Interviewer: The target, a cadmium efflux system accessory protein, is: MTVKTEKIEDVCETVFTDEKAVAYVRSRLSDEPKTHRIAEIFKALADPTRIRVIEALSIKELCVCDLSNLLGMTQSAISHQLRILRQNAILKYRKEGRIVYYSLDDEHVSGLLSSVSSHVSHRRRW

The starting antibody Fv is: VH: QVQLQQPGAEVVKPGASVRLSCKASGYGFAYHHMNWVKQRPGQGLEWIGNIHPRASYINHNEKFKSKATLTADTSSSTAYMQLSSLTSDDSAVYYCARQLGTMSPIGYWGQGTTLTVSS VL: DVQMTQSPASLSVSVGETVTITCRASENINNYLAWYQQKQGKSPQLLVYAASKLAAGVPSRFSGSGSGTQYSLKINSLQSEDFGSYYCQHYSSDTMTFGSGTKLEIK

Backbone model:
């Protein structure tokens, strides 16, 4: 039995366009500002350290010192990560005296984390 | 669509224990705190505690710390509360309720289980 | 431990009137305050969170306000479907505390 996996070229070998389908789909796409905003959120999430921060904050509200200790990173490094997440409206914060506590901004980030974690855990069989 | 399914009623004898269930669907169960709330007939709402299902991170109202045990099974998307040493004071409606995130309110409620502790 | 004092305990009002329900916290709760409506025989439903933000689908006749230790829920032009019980709640990562509730009866 010889089954050889061939490389798939991501190009059309014959130019044939279903113009009605393309027009329909074009009219349903998000506009450029919205698409850009969505991409920036995914870029903010595309980092293992920031994912660990988000996971921790899904469990409990924490300050920079807590996260620094938890992740074994300097407070400066953690503050940098928190700024990236906060600028993308992924985190919210409150002040209690001189301490700033962080938590997730709303339910959606936890929902994304849950979906991706579930996907990673359920590898397809073949 | 978020749904929290609870049995409608449970009848138990004084001194026994009971395990109330809350089956979740329509969202990522593992990463959202599940809360339990007590309401005696004609009375207000009383928070019992919550659990983060994946981390098994549990917070209790001190009043219920020895009365209620919170667990979760992420494989079945089901939260549980066991109430021990039941008395007539435990007769109430018990809601499970999904928190929208840390430092966020409860956003979704089950329909409640009516627990009757009767001789 | 945050304690919530809610008033009044009950209120009888006519359709079309404006109602204000108040909630006082024993300490500053930094706008981590929600309001819930519970109709007879039903589960509670979120109306307001973060002291003043309306939950999705909640009519604009409902509004929340306040800061620090003093918070209010206002219902303008009361409708017949607004009768029931109302609860304030302080929420945090580790604890939640409900007010004692306000029963709103429409006459």
């Amino acid at each position: 039995m010889t089954v050889k996996t061939e490389k798939i070229e991501d190009v059309c070998e014959t130019v044939f366009t279903d113009e009605k389908a393309v027009a329909y789909v074009r009219s349903r796409l998000s506009d450029e500002p919205k698409t850009h905003r969505i991409a920036e959120i995914f870029k903010a999430l595309a980092d293992p350290t920031r994912i660990r921060v988000i996971e921790a904050l899904s469990i409990k509200e924490l300050c920079v010192c807590d996260l620094s200790n938890l992740l074994g990173m300097t407070q400066s490094a953690i503050s940098h990560q928190l700024r990236i997440l906060r600028q993308n409206a992924i985190l919210k914060y409150r002040k209690e005296g001189r301490i700033v506590y962080y938590s997730l901004d709303d339910e959606h980030v936890s929902g994304l984390l849950s979906s991706v974690s579930s996907h990673v855990s359920h590898r397809r069989r073949w | 669509q978020v749904q929290l399914q609870q049995p409608g009623a449970e009848v138990v004898k004084p001194g026994a224990s009971v395990r109330l269930s809350c089956k979740a669907s329509g969202y990522g169960f593992a990463y959202h705190h599940m809360n339990w709330v007590k309401q005696r007939p004609g009375q207000g709402l009383e928070w019992i505690g919550n659990i983060h299902p994946r981390a098994s991170y549990i917070n209790h109202n001190e009043k219920f710390k020895s009365k209620a045990t919170l667990t979760a099974d992420t494989s079945s998307s089901t939260a549980y509360m066991q109430l021990s040493s039941l008395t007539s004071d435990d007769s109430a409606v018990y809601y499970c309720a999904r928190q929208l995130g840390t430092m966020s309110p409860i956003g979704y409620w089950g329909q409640g289980t009516t627990l009757t502790v009767s001789s | 431990d945050v304690q919530m004092t809610q008033s009044p305990a009950s209120l009888s009002v006519s359709v079309g009137e404006t109602v204000t329900i108040t909630c006082r916290a024993s300490e500053n709760i930094n706008n981590y305050l929600a309001w819930y409506q519970q109709k007879q025989g039903k589960s509670p439903q979120l109306l307001v969170y973060a002291a003043s933000k309306l939950a999705a689908g909640v009519p604009s006749r409902f509004s929340g306000s306040g800061s620090g230790t003093q918070y209010s829920l206002k219902i303008n032009s009361l409708q017949s479907e607004d009768f029931g019980s109302y609860y304030c709640q302080h929420y945090s990562s580790d604890t939640m505390t409900f007010g004692s509730g306000t029963k709103l009866e429409i006459k």

Where do they meet?

Designer: Numbering sequentially along each chain, heavy-chain loops cover the target's helices around Ile59 and from Glu107 to Ser117, plus neighbouring loop and strand residues. The light chain reaches target Lys60 and Arg94. Every structure and outcome here is computed, not measured.

Interviewer: Is swapping heavy-chain histidine 32 to tyrosine and histidine 52 to tryptophan predicted to be an improvement?

Designer: No, a step backward. His32 originally touches target Ser110, while His52 hydrogen-bonds to target Ser58 and touches Ile59. The variant cannot be placed reliably, so crowding by the larger rings is only a guess.

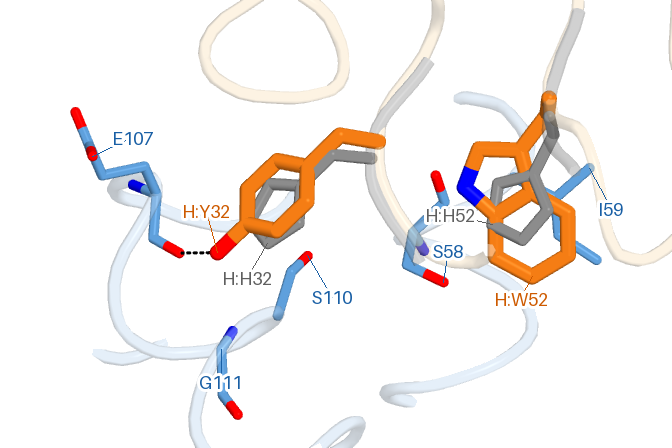
Heavy-chain histidine 32 to tyrosine and histidine 52 to tryptophan, with old side chains gray, new ones orange, and target residues including Ser58, Ile59 and Ser110 blue. Throughout, dashed lines are the polar contacts of just the one model drawn; only those that persist from model to model count as bonds in the text.

Interviewer: If the starting design takes heavy-chain tyrosine 31 to tryptophan, which way does predicted binding move?

Designer: Probably nowhere, so tyrosine stays. Both rings lie against target Glu55, Leu113 and Ser114. Tryptophan reaches target Ser110 but gives up the hydrogen bond to Ser117, perhaps an even trade.

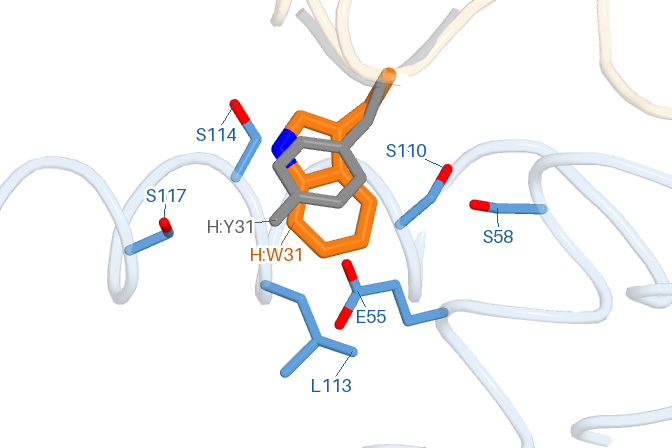
Heavy-chain tyrosine 31 to tryptophan, with target Glu55, Leu113, Ser114 and Ser117.

Interviewer: Is the binder improved by heavy-chain tyrosine 108 to lysine?

Designer: Apparently not; the prediction hardly changes. Tyrosine only grazes target Glu107, and lysine, despite its complementary charge, finds no lasting contact.

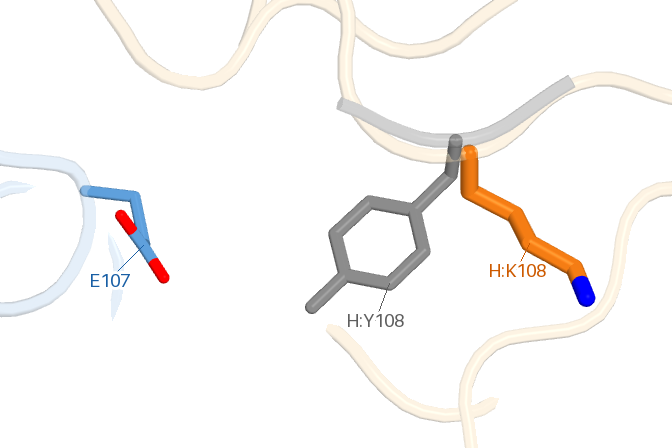
Heavy-chain tyrosine 108 to lysine, with target Glu107.

Interviewer: What does heavy-chain tyrosine 108 to valine do?

Designer: Nothing notable; predicted binding holds steady. Valine also lacks a stable target contact. The salt bridge from heavy-chain Arg98 to target Glu107 disappears, without evident cost.

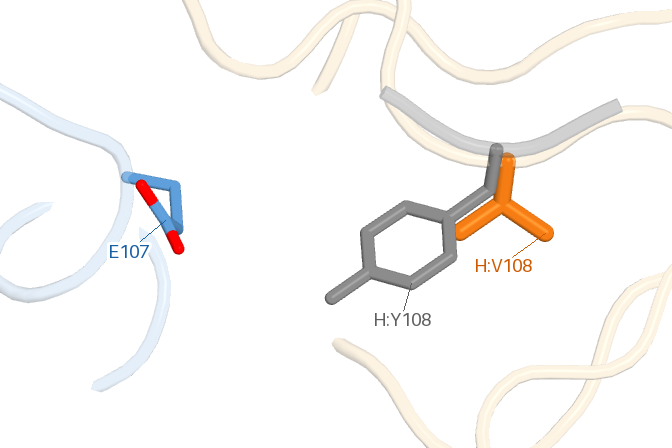
Heavy-chain tyrosine 108 to valine, with target Glu107.

Interviewer: With heavy-chain glycine 28 to serine, does the variant hold on as well?

Designer: No, it is predicted to hold less well. Glycine just brushes target Ser114, and the variant has no dependable placement. This loop may need glycine's small size or flexibility.

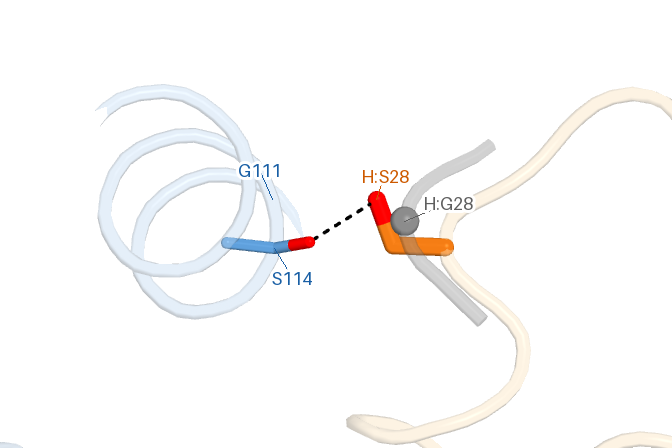
Heavy-chain glycine 28 to serine, with target Gly111 and Ser114.

Interviewer: Is heavy-chain tyrosine 31 to tryptophan, together with threonine 102 to alanine, a predicted improvement?

Designer: Yes, and this becomes the current lead. Trp31 covers target Glu55, Leu113 and Ser114. Ala102 still touches target Lys60 but loses threonine's contacts with Ser58, Ile59 and the Leu57 backbone. Tryptophan alone is neutral, which suggests alanine helps, by itself or in combination, though the contacts don't show why.

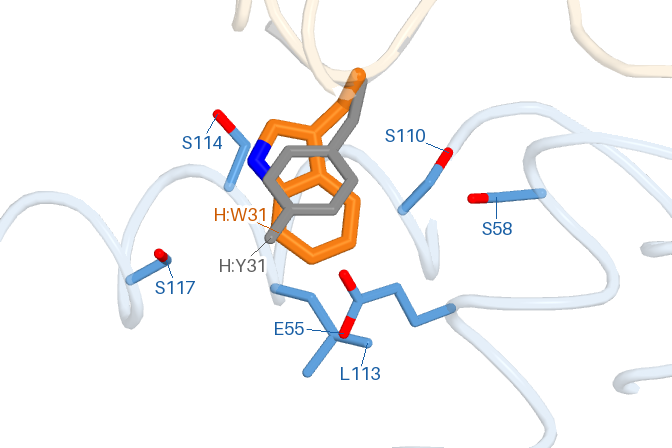
Heavy-chain tyrosine 31 to tryptophan, with target Glu55, Leu113 and Ser114.

Interviewer: Suppose the current lead acquires heavy-chain glycine 28 to tyrosine and light-chain tyrosine 32 to glutamate. Where does predicted binding go?

Designer: Sharply downward, most likely. No trustworthy arrangement emerges. A bulky ring may not fit near target Ser114, and glutamate removes the ring resting on target Arg94. Either swap could be responsible.

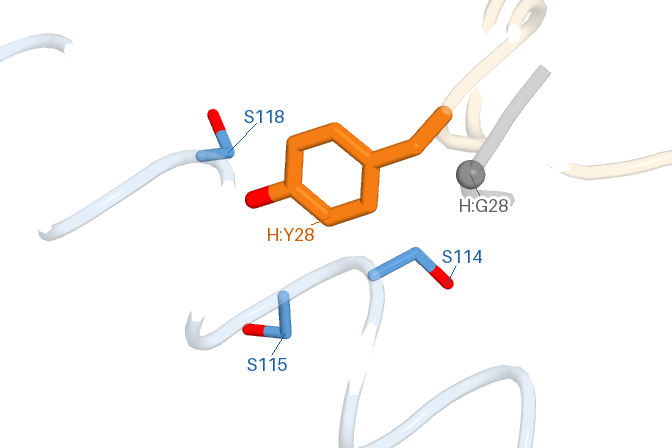
Heavy-chain glycine 28 to tyrosine, with target Ser114, Ser115 and Ser118.

Interviewer: Is the binder improved by heavy-chain tryptophan 31 to tyrosine and methionine 103 to tyrosine?

Designer: It appears not; predicted binding worsens. Tyr31 keeps tryptophan's partners and adds target Ser110. Tyr103 retains contact with target Glu61 and the backbone hydrogen bond to Lys92, but loses target Ser103. A rigid ring may fit less well there, though neither swap is isolated in this background.

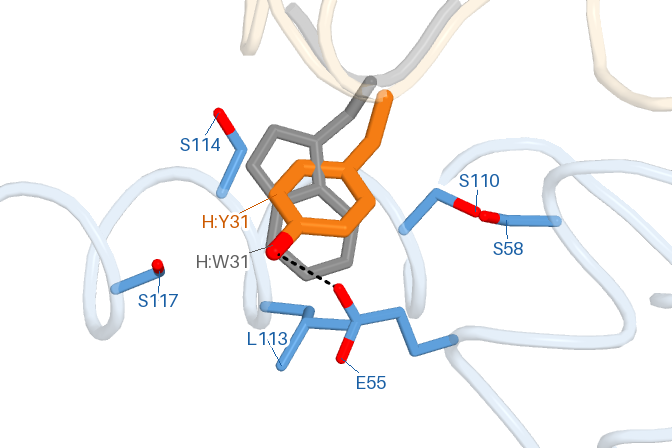
Heavy-chain tryptophan 31 to tyrosine, with target Glu55, Ser110, Leu113 and Ser114.

Interviewer: What does heavy-chain histidine 32 to phenylalanine do?

Designer: It strengthens predicted binding and joins the current lead. At this stage histidine touches only target Glu107, whereas phenylalanine spans Glu107, Ser110 and Gly111. Glycine leaves the helix surface exposed, which plausibly suits a flat, nonpolar ring.

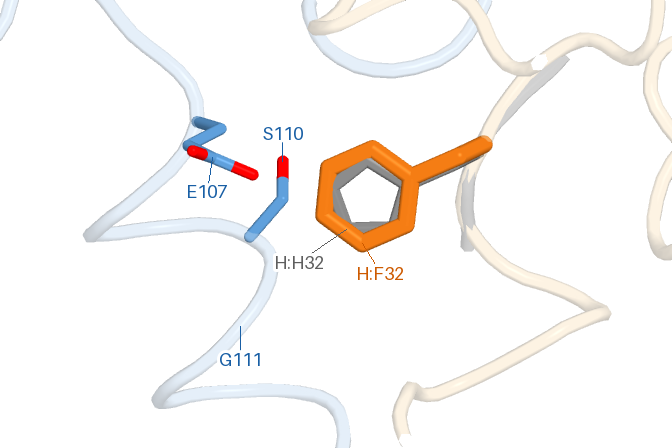
Heavy-chain histidine 32 to phenylalanine, with target Glu107, Ser110 and Gly111.

Interviewer: Does it hold on as well with heavy-chain phenylalanine 32 to serine and tyrosine 57 to glutamate?

Designer: No, its predicted hold is far weaker. Its position is uncertain, but two contacting rings are gone: Phe32 on the helix, and Tyr57, which leans on target Ile59 and hydrogen-bonds to Lys60. Either loss could matter.

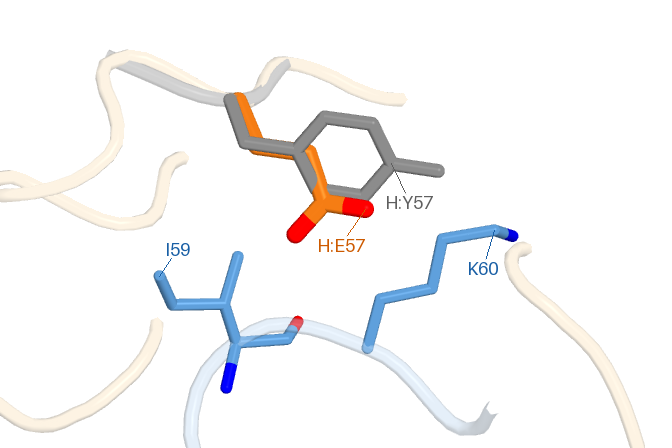
Heavy-chain tyrosine 57 to glutamate, overlaid on the earlier design's pose, with target Ile59 and Lys60.

Interviewer: Is heavy-chain leucine 100 to histidine, with light-chain tyrosine 32 to threonine, predicted to improve on the current lead?

Designer: No, it is a step backward. Histidine keeps leucine's contact with target Glu107 and adds a hydrogen bond, but threonine loses tyrosine's contacts with target Lys92 and Arg94. That loss may outweigh the gain.

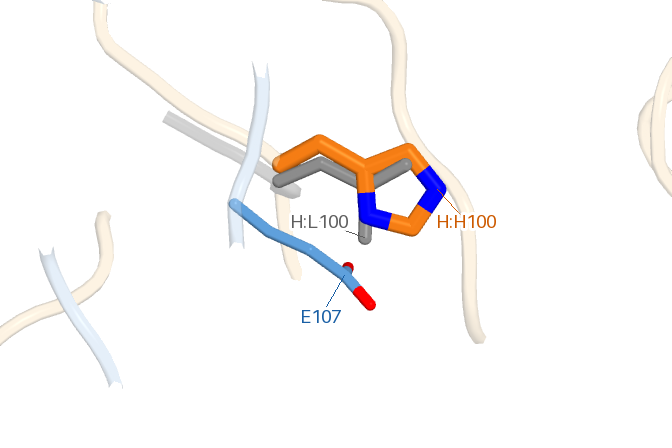
Heavy-chain leucine 100 to histidine, with target Glu107.

Interviewer: With heavy-chain histidine 52 to methionine and methionine 103 to arginine, which way does predicted binding move?

Designer: Upward, most likely, and both swaps carry forward. Met52 keeps the contact with target Ile59. Arg103 preserves methionine's contacts and adds a salt bridge to target Glu61. Heavy-chain Arg54 also gains hydrogen bonds to target Ser58 and the Glu55 backbone. Charge pairing is a plausible reason, but neither swap can take sole credit.

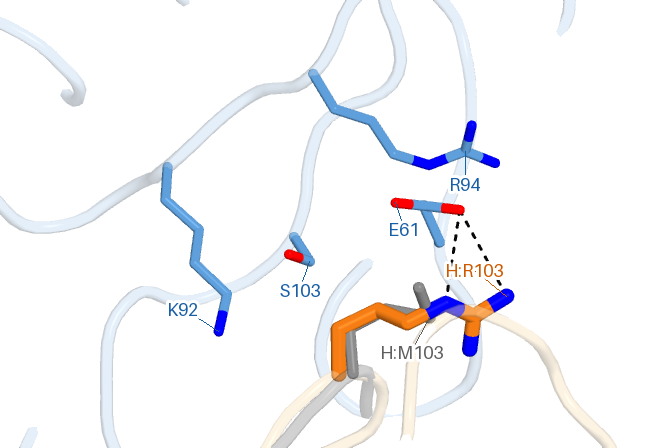
Heavy-chain methionine 103 to arginine, with target Glu61, Lys92 and Ser103.

Interviewer: Is the binder improved by light-chain tyrosine 32 to isoleucine?

Designer: It appears not; modelled binding worsens. Tyrosine lies against target Lys92 and Arg94, while isoleucine scarcely reaches Arg94. Heavy-chain Arg103 also ends up near the like-charged target Lys92. An aromatic face probably suits these long, positive side chains better.

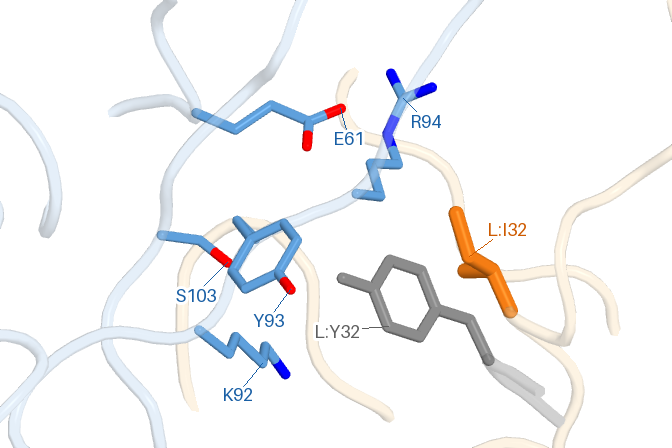
Light-chain tyrosine 32 to isoleucine, with target Lys92 and Arg94.

Interviewer: What do heavy-chain tryptophan 31 to phenylalanine and alanine 102 to histidine do?

Designer: They greatly weaken predicted binding. The smaller Phe31 loses target Glu55 and Ser117, both touched by tryptophan in the current lead. His102 adds contacts with target Ile59 and Glu61, but heavy-chain Arg54 loses its hydrogen bonds. Reduced coverage, crowding or both may be responsible.

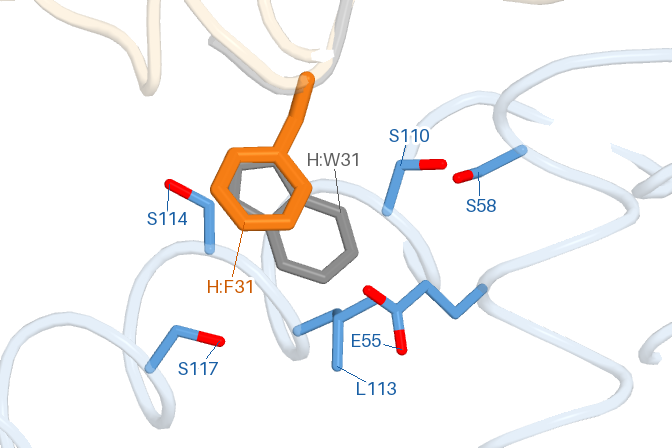
Heavy-chain tryptophan 31 to phenylalanine, with target Glu55, Leu113, Ser114 and Ser117.

Interviewer: Which design comes out best overall?

Designer: The one carrying heavy-chain Trp31, Phe32, Met52, Ala102 and Arg103, with the light chain unchanged. It is predicted to be far better than the start, with moderate confidence in its interface. Its sequence is: VH: QVQLQQPGAEVVKPGASVRLSCKASGYGFAWFHMNWVKQRPGQGLEWIGNIMPRASYINHNEKFKSKATLTADTSSSTAYMQLSSLTSDDSAVYYCARQLGARSPIGYWGQGTTLTVSS VL: DVQMTQSPASLSVSVGETVTITCRASENINNYLAWYQQKQGKSPQLLVYAASKLAAGVPSRFSGSGSGTQYSLKINSLQSEDFGSYYCQHYSSDTMTFGSGTKLEIK

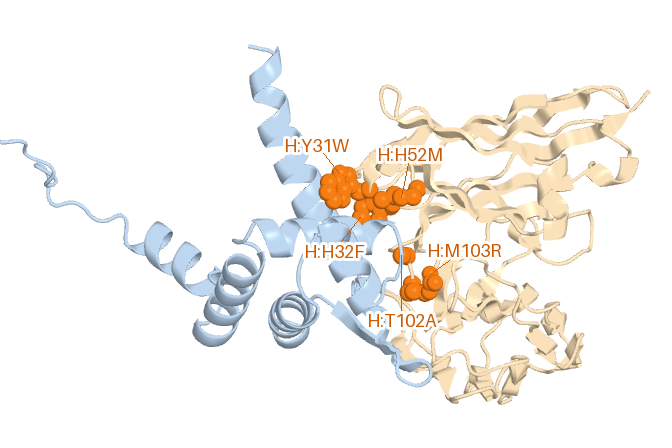
The final complex, with the target pale blue, the binder pale orange and side chains that differ from the start as orange spheres.

Interviewer: So what does this target want from a binder?

Designer: The predictions favor aromatic rings on its helices: heavy-chain Trp31 over target Leu113 and Ser114, and heavy-chain Phe32 over target Gly111. Heavy-chain His33, Met52, Arg54 and Tyr57 surround target Ile59, with a small residue at heavy-chain 102 beside target Lys60. Light-chain Tyr32 offers a ring to target Lys92 and Arg94. Opposite charges pair heavy-chain Arg103 with target Glu61, heavy-chain Arg98 with target Glu107, and light-chain Asp94 with target Lys60.

Heavy-chain 108 seems to offer little. The predictions argue against replacing heavy-chain Gly28 or light-chain Tyr32. More tentatively, since those swaps come in pairs, they argue against shrinking the heavy-chain side chains at 31, 32 and 57 or adding bulk at 102.